# Substitutions in a minibinder against a CRAL/TRIO N-terminal domain-containing protein

The starting design is a 94-residue helical minibinder that lies against a CRAL/TRIO N-terminal domain-containing protein from Allacma fusca. All structures and binding effects described here come from prediction, not measurement.

Target sequence: MPEEEFSKENMSDLSRQEAMALEKFRPLAVPLCEYEEQASDENLLKWLRARDFNVRAAEEMLKKVRQLRVLFYAFYWDVIFVM

Starting design: DDIEELVEEVIDELVEDMKESEGSPEGQRFFSQILMELVIDVLSQFLEVQDDPEVRRKARAVARFVRRVISNGEPISPDELRDILEEVFEILSQ

This is the structural model for those sequences.
Amino acid sequence: MPEEEFSKENMSDLSRQEAMALEKFRPLAVPLCEYEEQASDENLLKWLRARDFNVRAAEEMLKKVRQLRVLFYAFYWDVIFVM
Amino acid sequence: DDIEELVEEVIDELVEDMKESEGSPEGQRFFSQILMELVIDVLSQFLEVQDDPEVRRKARAVARFVRRVISNGEPISPDELRDILEEVFEILSQ
Repeated sequence: MPEEEFSKENMSDLSRQEAMALEKFRPLAVPLCEYEEQASDENLLKWLRARDFNVRAAEEMLKKVRQLRVLFYAFYWDVIFVM
Repeated sequence: DDIEELVEEVIDELVEDMKESEGSPEGQRFFSQILMELVIDVLSQFLEVQDDPEVRRKARAVARFVRRVISNGEPISPDELRDILEEVFEILSQ
């Protein structure tokens, strides 16, 4: 069984409900990502696993992390803003 | 000012999220890693523009500690998360 698409193995790694959560989460999460690697399905699944595949909770956590980053950068923008 | 209030509110919310993730060790590890990598990214860029030797020393000390946390792979506690984020906040607001 050479490369029988273990897309079956990938599917068996995710339940139907988990795959549906990823489909729901991706359009919400991708716009919040700063880099392409952050938007990969592998990384998005880590967010979902962290909140037990609760899409709303994962989105809210991602938003808070992004908000903190933006706020932290705001403190020194005055120093480099004129550059 | 308003930005400082927002920072404290977001820190409080993140600490509460970490406490609520107690039943998910893998989730706490991921959450810890994401936040500690955020801290490294922020401090690294801050050090490119900060010239005060004392402030630079504090930022490097926090970054060194946080890199060790990341390397260990263990989640930080909610209390440790708060302490780190508050220290970063203080450093950045110098």

Binder helix 1 runs along target K64, Q67, L68, L71 and F75. Helix 2 stretches from target K46 and W47, past V65 and F72, to Y76 and I80, while helix 4 meets target L68, F72 and F75. The interface is largely hydrophobic, with salt bridges from binder D17 to target K64 and from binder D41 to target R69.

Each design makes one substitution in the current lead, the best binder so far, and is compared with it. The starting design is the first lead.

## Design 1: D41Y

The D41Y variant is examined for binding, and the predicted result is a loss relative to the current lead. In helix 2, the aspartate pairs with target R69. Tyrosine cannot supply that negative charge and lies against target L71 and F72 instead, with the binder in a different pose. The salt bridge may help hold the original arrangement, so D41 stays.

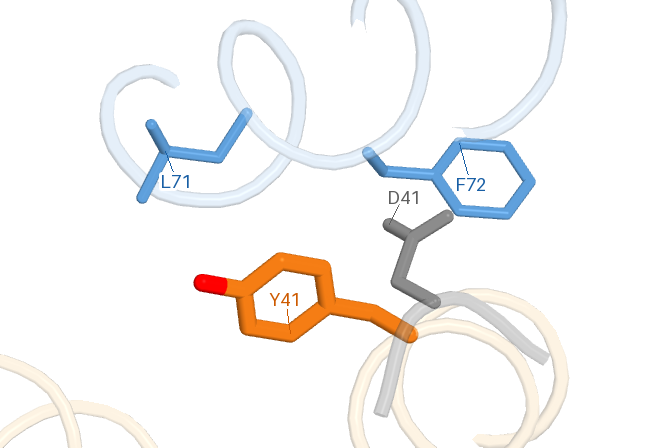
D41Y beside target L71 and F72, with the old binder laid onto the new pose; in the close-ups, the old side chain is gray, the new one orange and target residues blue. Here and below, any dashes link polar atoms that lie close in one sampled model; only those that persist from model to model count as bonds in the text.

## Design 2: E4L

Introduced into the current lead, E4L produces no net change in predicted binding. Glutamate and leucine both rest against target F75 from helix 1. Elsewhere, binder D41 gains a backbone hydrogen bond to target Y73, while binder V7 loses touch with F75. A greasier side chain brings no evident benefit, and E4 is kept.

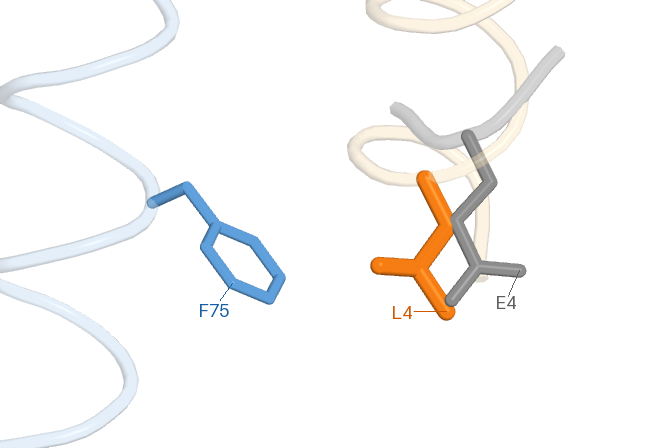
E4L with target F75.

## Design 3: E13Q

What E13Q does, basically, is leave modelled binding as it was. This helix 1 glutamate lies against target K64 without forming a salt bridge, and glutamine does the same, which suggests that the charge matters little. Binder L92 also picks up target Y76, but the lead is unchanged.

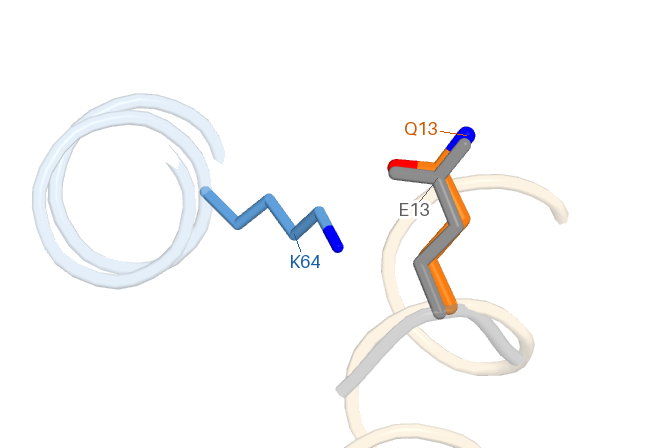
E13Q with target K64.

## Design 4: D17E

The binder is changed by D17E, and no net effect on computed binding follows. The longer acid in helix 1 keeps the salt bridge to target K64, adds one to R51 and leans against M61 and K64. It also approaches target E60, whose like charge may offset the added attraction. D17 remains.

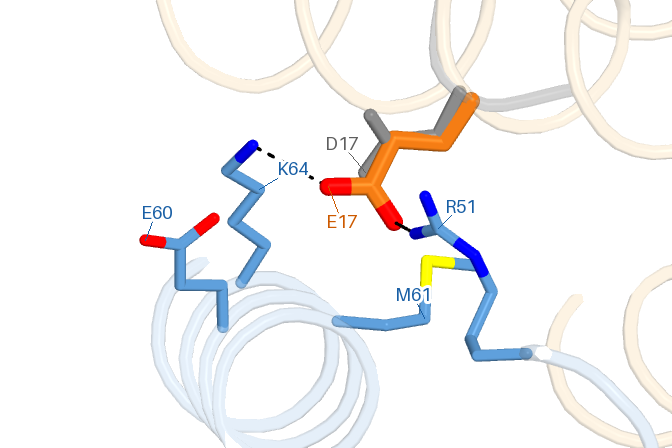
D17E among target R51, E60, M61 and K64.

## Design 5: E13S

In the E13S variant, predicted recognition of the target is intact. Serine preserves the contact with target K64 and adds a hydrogen bond to it. That bond yields no advantage, perhaps because water serves a lysine about as well, and the substitution is not carried forward.

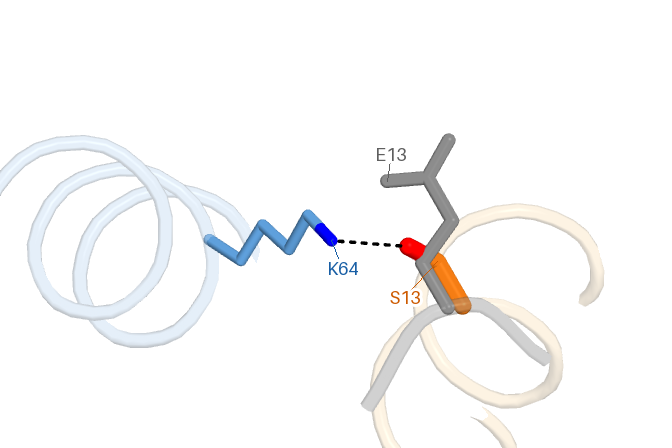
E13S with target K64.

## Design 6: V88Q

With V88Q, the predicted result is a large loss of binding relative to the current lead. The valine in helix 4 sits against target F72, whereas glutamine touches and hydrogen-bonds to target Y76.

The changes spread to other helices. Binder I3 gains target A74 and D78, and binder V7 moves from F75 to F72. Binder I34 loses target V65, and binder V49 loses Y76. A longer, polar side chain probably disturbs the hydrophobic fit around F72 by more than a hydrogen bond can repay. V88 is retained.

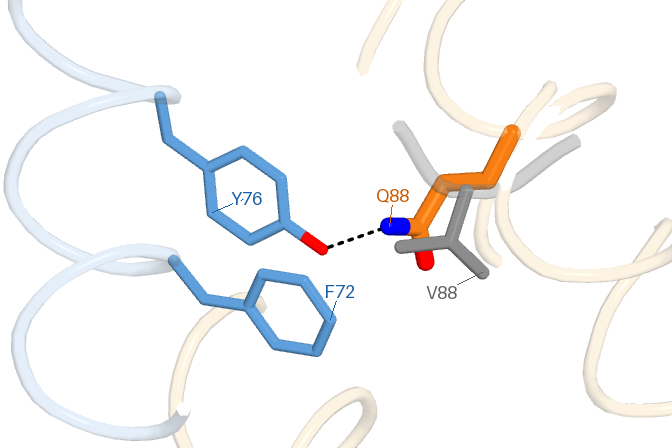
V88Q with target F72 and Y76.

## Design 7: I34F

Placed in the current lead, I34F produces a loss in modelled binding. Phenylalanine keeps the isoleucine's contacts from helix 2 to target W47 and V65, and also reaches Q38. Binder Q45 gains a backbone hydrogen bond to target Y76, but binder L38 parts from target V65 and binder L92 from F75. The ring may be too bulky to let the rest of the interface settle. I34 stays.

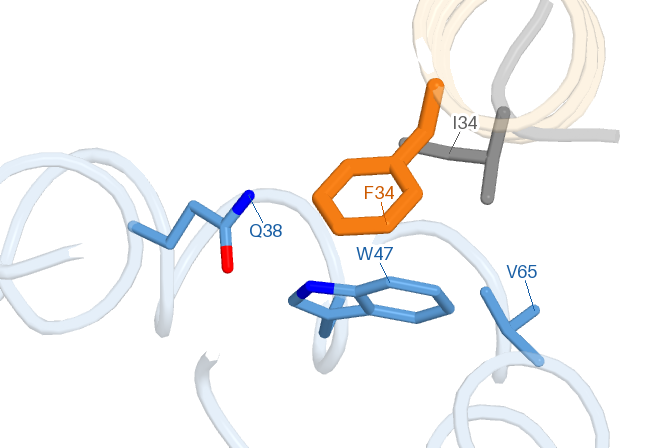
I34F among target Q38, W47 and V65.

## Design 8: S21V

What S21V does is boost predicted binding. The serine in helix 1 has no lasting contact with the target. Valine brushes target A50, R51 and M61, and binder F31 gains a contact with target V65. These touches are light, but a small nonpolar group plausibly fills out the edge of the hydrophobic patch better than a hydroxyl does. The S21V variant becomes the current lead.

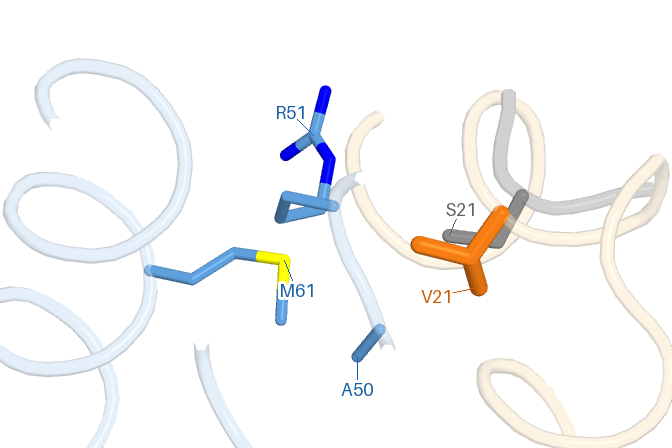
S21V near target A50, R51 and M61.

## Design 9: F30T

The binder is changed by F30T, and computed binding is impaired. In helix 2, phenylalanine lies against target K46 and W47. Threonine keeps K46 and touches A50, but gives up W47. Binder D17, F31 and L38 also lose their contacts with target M61, V65 and F72, respectively. The small side chain probably cannot cover the surface that an aromatic ring does, and the lead stands.

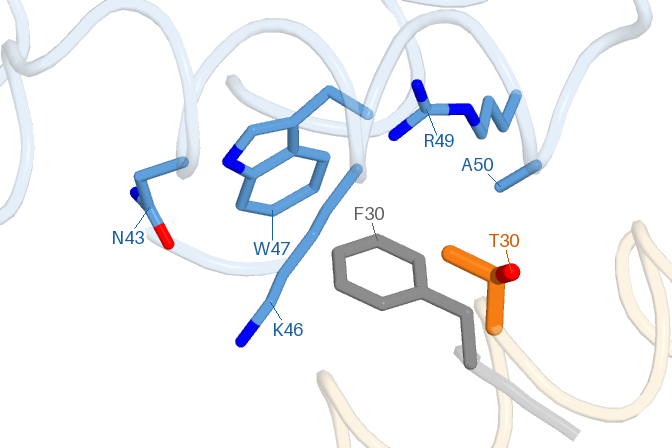
F30T among target N43, K46, W47, R49 and A50.

## Design 10: F30Y

In the F30Y variant, predicted recognition of the target is better. Tyrosine also gives up target W47, so that particular contact appears dispensable. It lies against target F6, N10, K46, R49 and A50, and hydrogen-bonds to the backbone of F6 and N10. The likely advantage is a full-sized ring with a hydroxyl that anchors it to the target's N-terminal helix.

Nearby, binder S24 gains a hydrogen bond to target D52, and binder E26 meets target R49 while approaching the like-charged E9. Binder L14, D17 and F31 lose target L68, M61 and V65, respectively, without cancelling the predicted gain. The current lead is now S21V+F30Y.

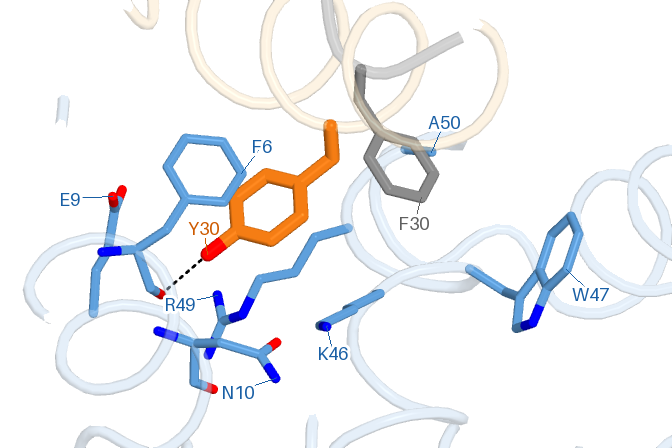
F30Y among target F6, E9, N10, K46, W47, R49 and A50.

## Design 11: L92D

For L92D, the predicted result is a large loss of binding against the current lead. Leucine in helix 4 nestles among target F72, F75 and Y76, while aspartate leaves these rings and only grazes V79. Contacts along helix 1 shift too: binder V7 loses target F75, binder V10 trades K64 for L71, and binder L14 regains L68. A carboxylate is costly to bury among aromatic rings, which probably explains the outcome. L92 is kept.

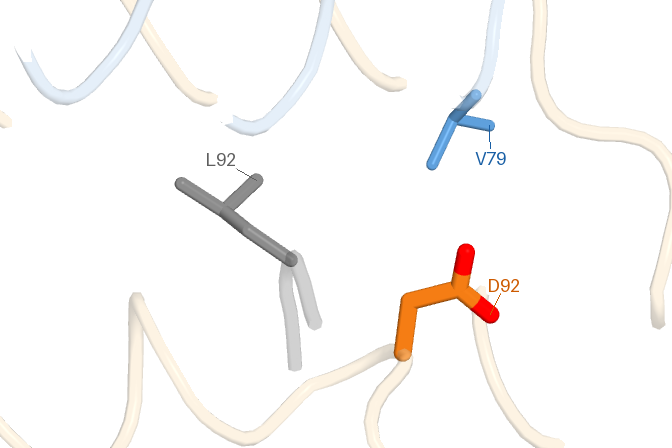
L92D near target V79, with the old binder laid onto the new pose.

## Design 12: Q45L

Introduced into the current lead, Q45L produces no net change in expected binding. The glutamine in helix 2 touches and hydrogen-bonds to target Y73. Leucine gives up the bond but lies against both Y73 and Y76, and binder I70 gains a contact with target E3. Polar and nonpolar interactions seem to trade evenly here, and Q45 remains.

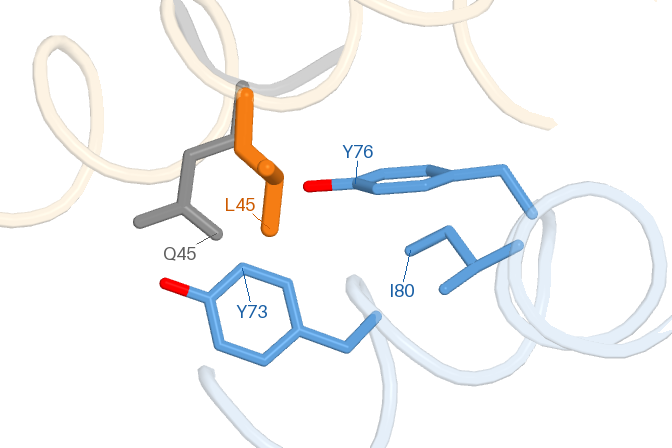
Q45L with target Y73, Y76 and I80.

## Design 13: Q33E

Q33E basically leaves predicted binding as it was. Glutamine in helix 2 touches target F6, whereas glutamate finds no consistent partner. Binder R29 also loses target F6, and binder V21 loses R51, but binder E26 is no longer close to the like-charged target E9. These peripheral changes may be minor or may cancel. The lead keeps Q33.

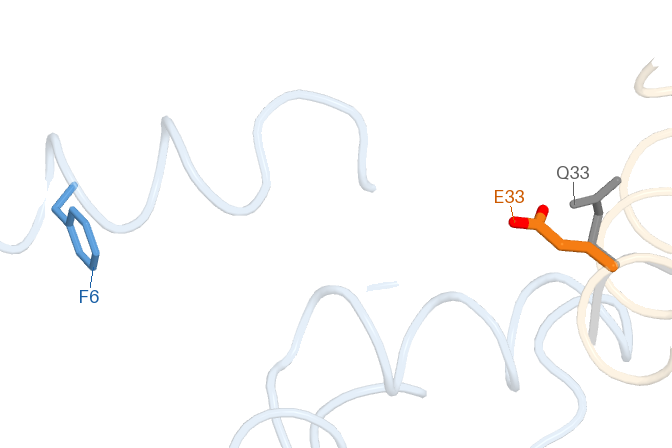
Q33E with target F6.

## Design 14: E13L

The binder is changed by E13L, with no net effect on modelled binding. Leucine rests against target K64, as glutamate, glutamine and serine do. This site seems to have little preference between polar and hydrophobic side chains, and the substitution is set aside.

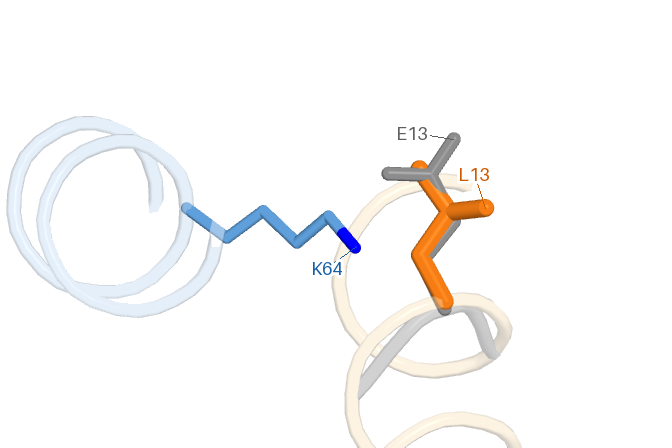
E13L with target K64.

## Design 15: N72V

In the N72V variant, computed recognition of the target is intact. The asparagine in helix 3 makes no persistent target contact, and valine only skims target P2, while binder V21 loses target R51. The position is probably too remote to contribute much, so N72 stays.

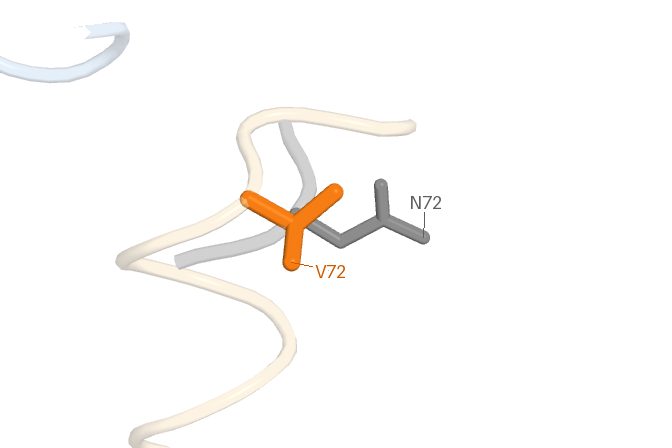
N72V, with no target residue close enough to be drawn.

## Design 16: L92T

Examined for binding, L92T gives predicted parity with the current lead. Threonine stays beside target F72, F75 and Y76, though it touches them more lightly than leucine does. Binder F89 gains target F72, while binder E4 and V7 lose F75. Set beside L92D, this suggests that the site accepts a smaller, neutral residue and that aspartate's main problem is its charge. L92 is retained.

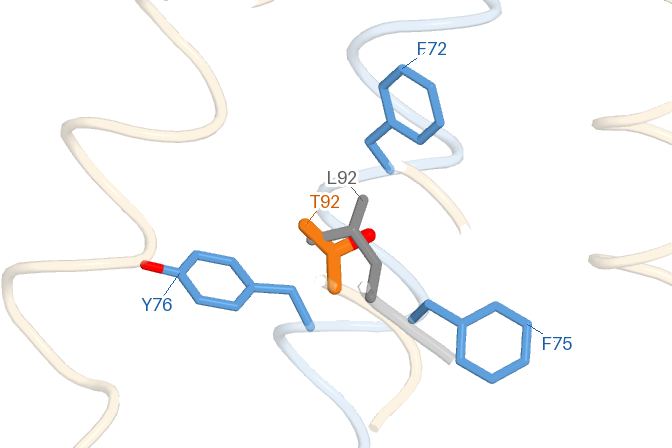
L92T among target F72, F75 and Y76.

## Design 17: F89R

Placed in the current lead, F89R produces no net change in predicted binding. Arginine in helix 4 lies against target F75 as phenylalanine does, presumably because its long chain and flat charged tip can both rest on a ring. Binder L85 gains target F72. Farther off, binder R29 and Y30 stop leaning on target F6, and R29 loses its salt bridge to target E9. F89 stays.

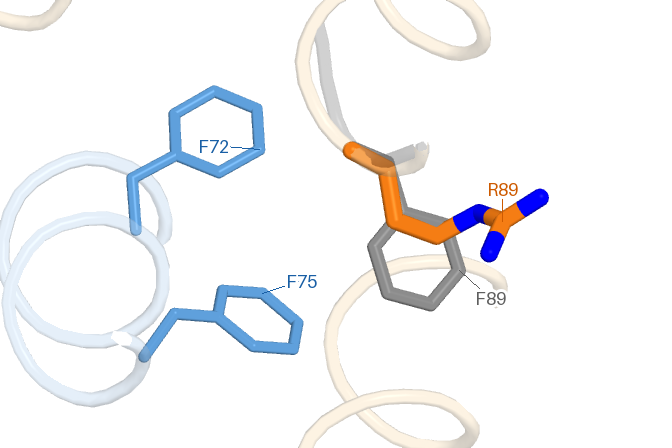
F89R with target F72 and F75.

## Design 18: I34K

What I34K does is sharply reduce modelled binding. In the current lead, isoleucine fits against target K46, W47 and M61, and lysine keeps only W47. Binder L14, D17 and F31 gain contacts, but D17 loses its salt bridge to target R51 and binder S24 its hydrogen bond to target D52.

Lysine brings a positive charge into a largely nonpolar site beside target K46, which is probably unfavorable. Together with I34F, this points to a need for a compact hydrophobic side chain. I34 is kept.

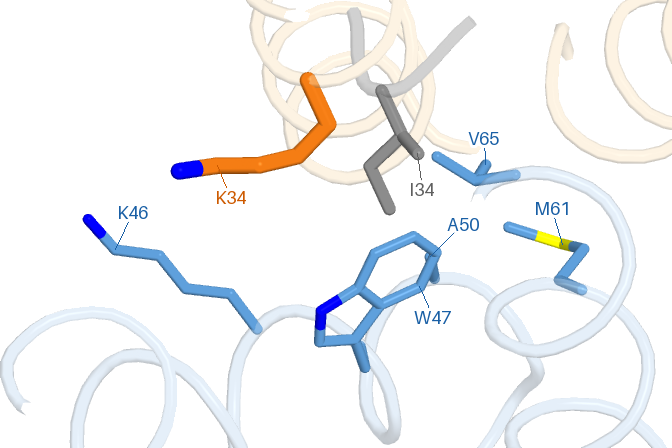
I34K among target K46, W47, A50, M61 and V65.

## Design 19: E13D

The binder is changed by E13D, and no net effect on predicted binding follows. The shorter acid still touches target K64, while binder R29 loses contact with target F6. Like the other substitutions at this position, it is tolerated but not adopted.

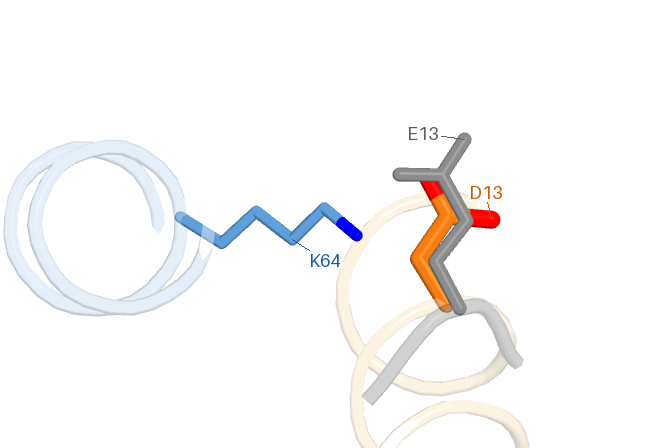
E13D with target K64.

## The final design and what the target favors

The best design overall is S21V+F30Y, which has a confidently modelled interface and is predicted to bind far better than the starting design.

Final sequence: DDIEELVEEVIDELVEDMKEVEGSPEGQRYFSQILMELVIDVLSQFLEVQDDPEVRRKARAVARFVRRVISNGEPISPDELRDILEEVFEILSQ

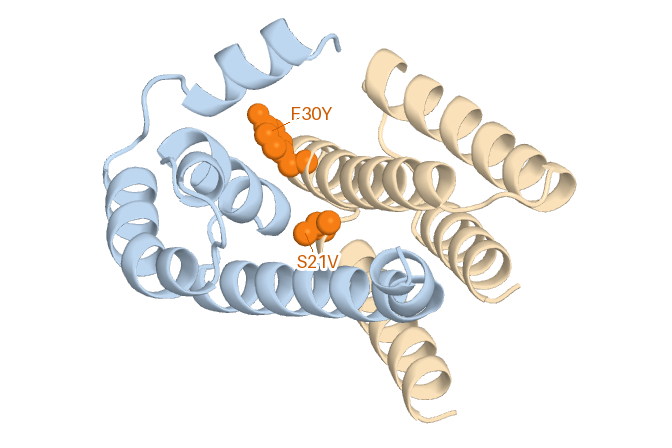
The whole final complex, with the target pale blue, the binder pale orange and the side chains that differ from the start as orange spheres.

The predictions favor a long hydrophobic interface with a few well-placed polar anchors. At one end, they favor tyrosine at binder position 30, lying along target K46, R49 and A50 and bonded to the backbone of F6 and N10. Close by, they favor a small nonpolar valine at binder position 21, by target R51, and isoleucine at 34, against W47 and M61.

Toward the other end, the target's aromatic surface of F72, F75 and Y76 is best served, among the residues tried, by valine at binder position 88 and an uncharged leucine or threonine at 92. The predictions also favor aspartate at binder position 41, paired with target R69, while either acid works at 17, facing K64. Binder position 13 accepts every residue tried, and positions 4, 33, 45, 72 and 89 each tolerate their substitution without predicted gain.

The changes to avoid, by these predictions, are tyrosine in place of the acid at binder position 41, a small residue such as threonine at 30 and a bulky ring at 34. Most costly of all are glutamine at 88, lysine at 34 and aspartate at 92, each of which puts a strongly polar or charged group where a hydrophobic side chain meets the target.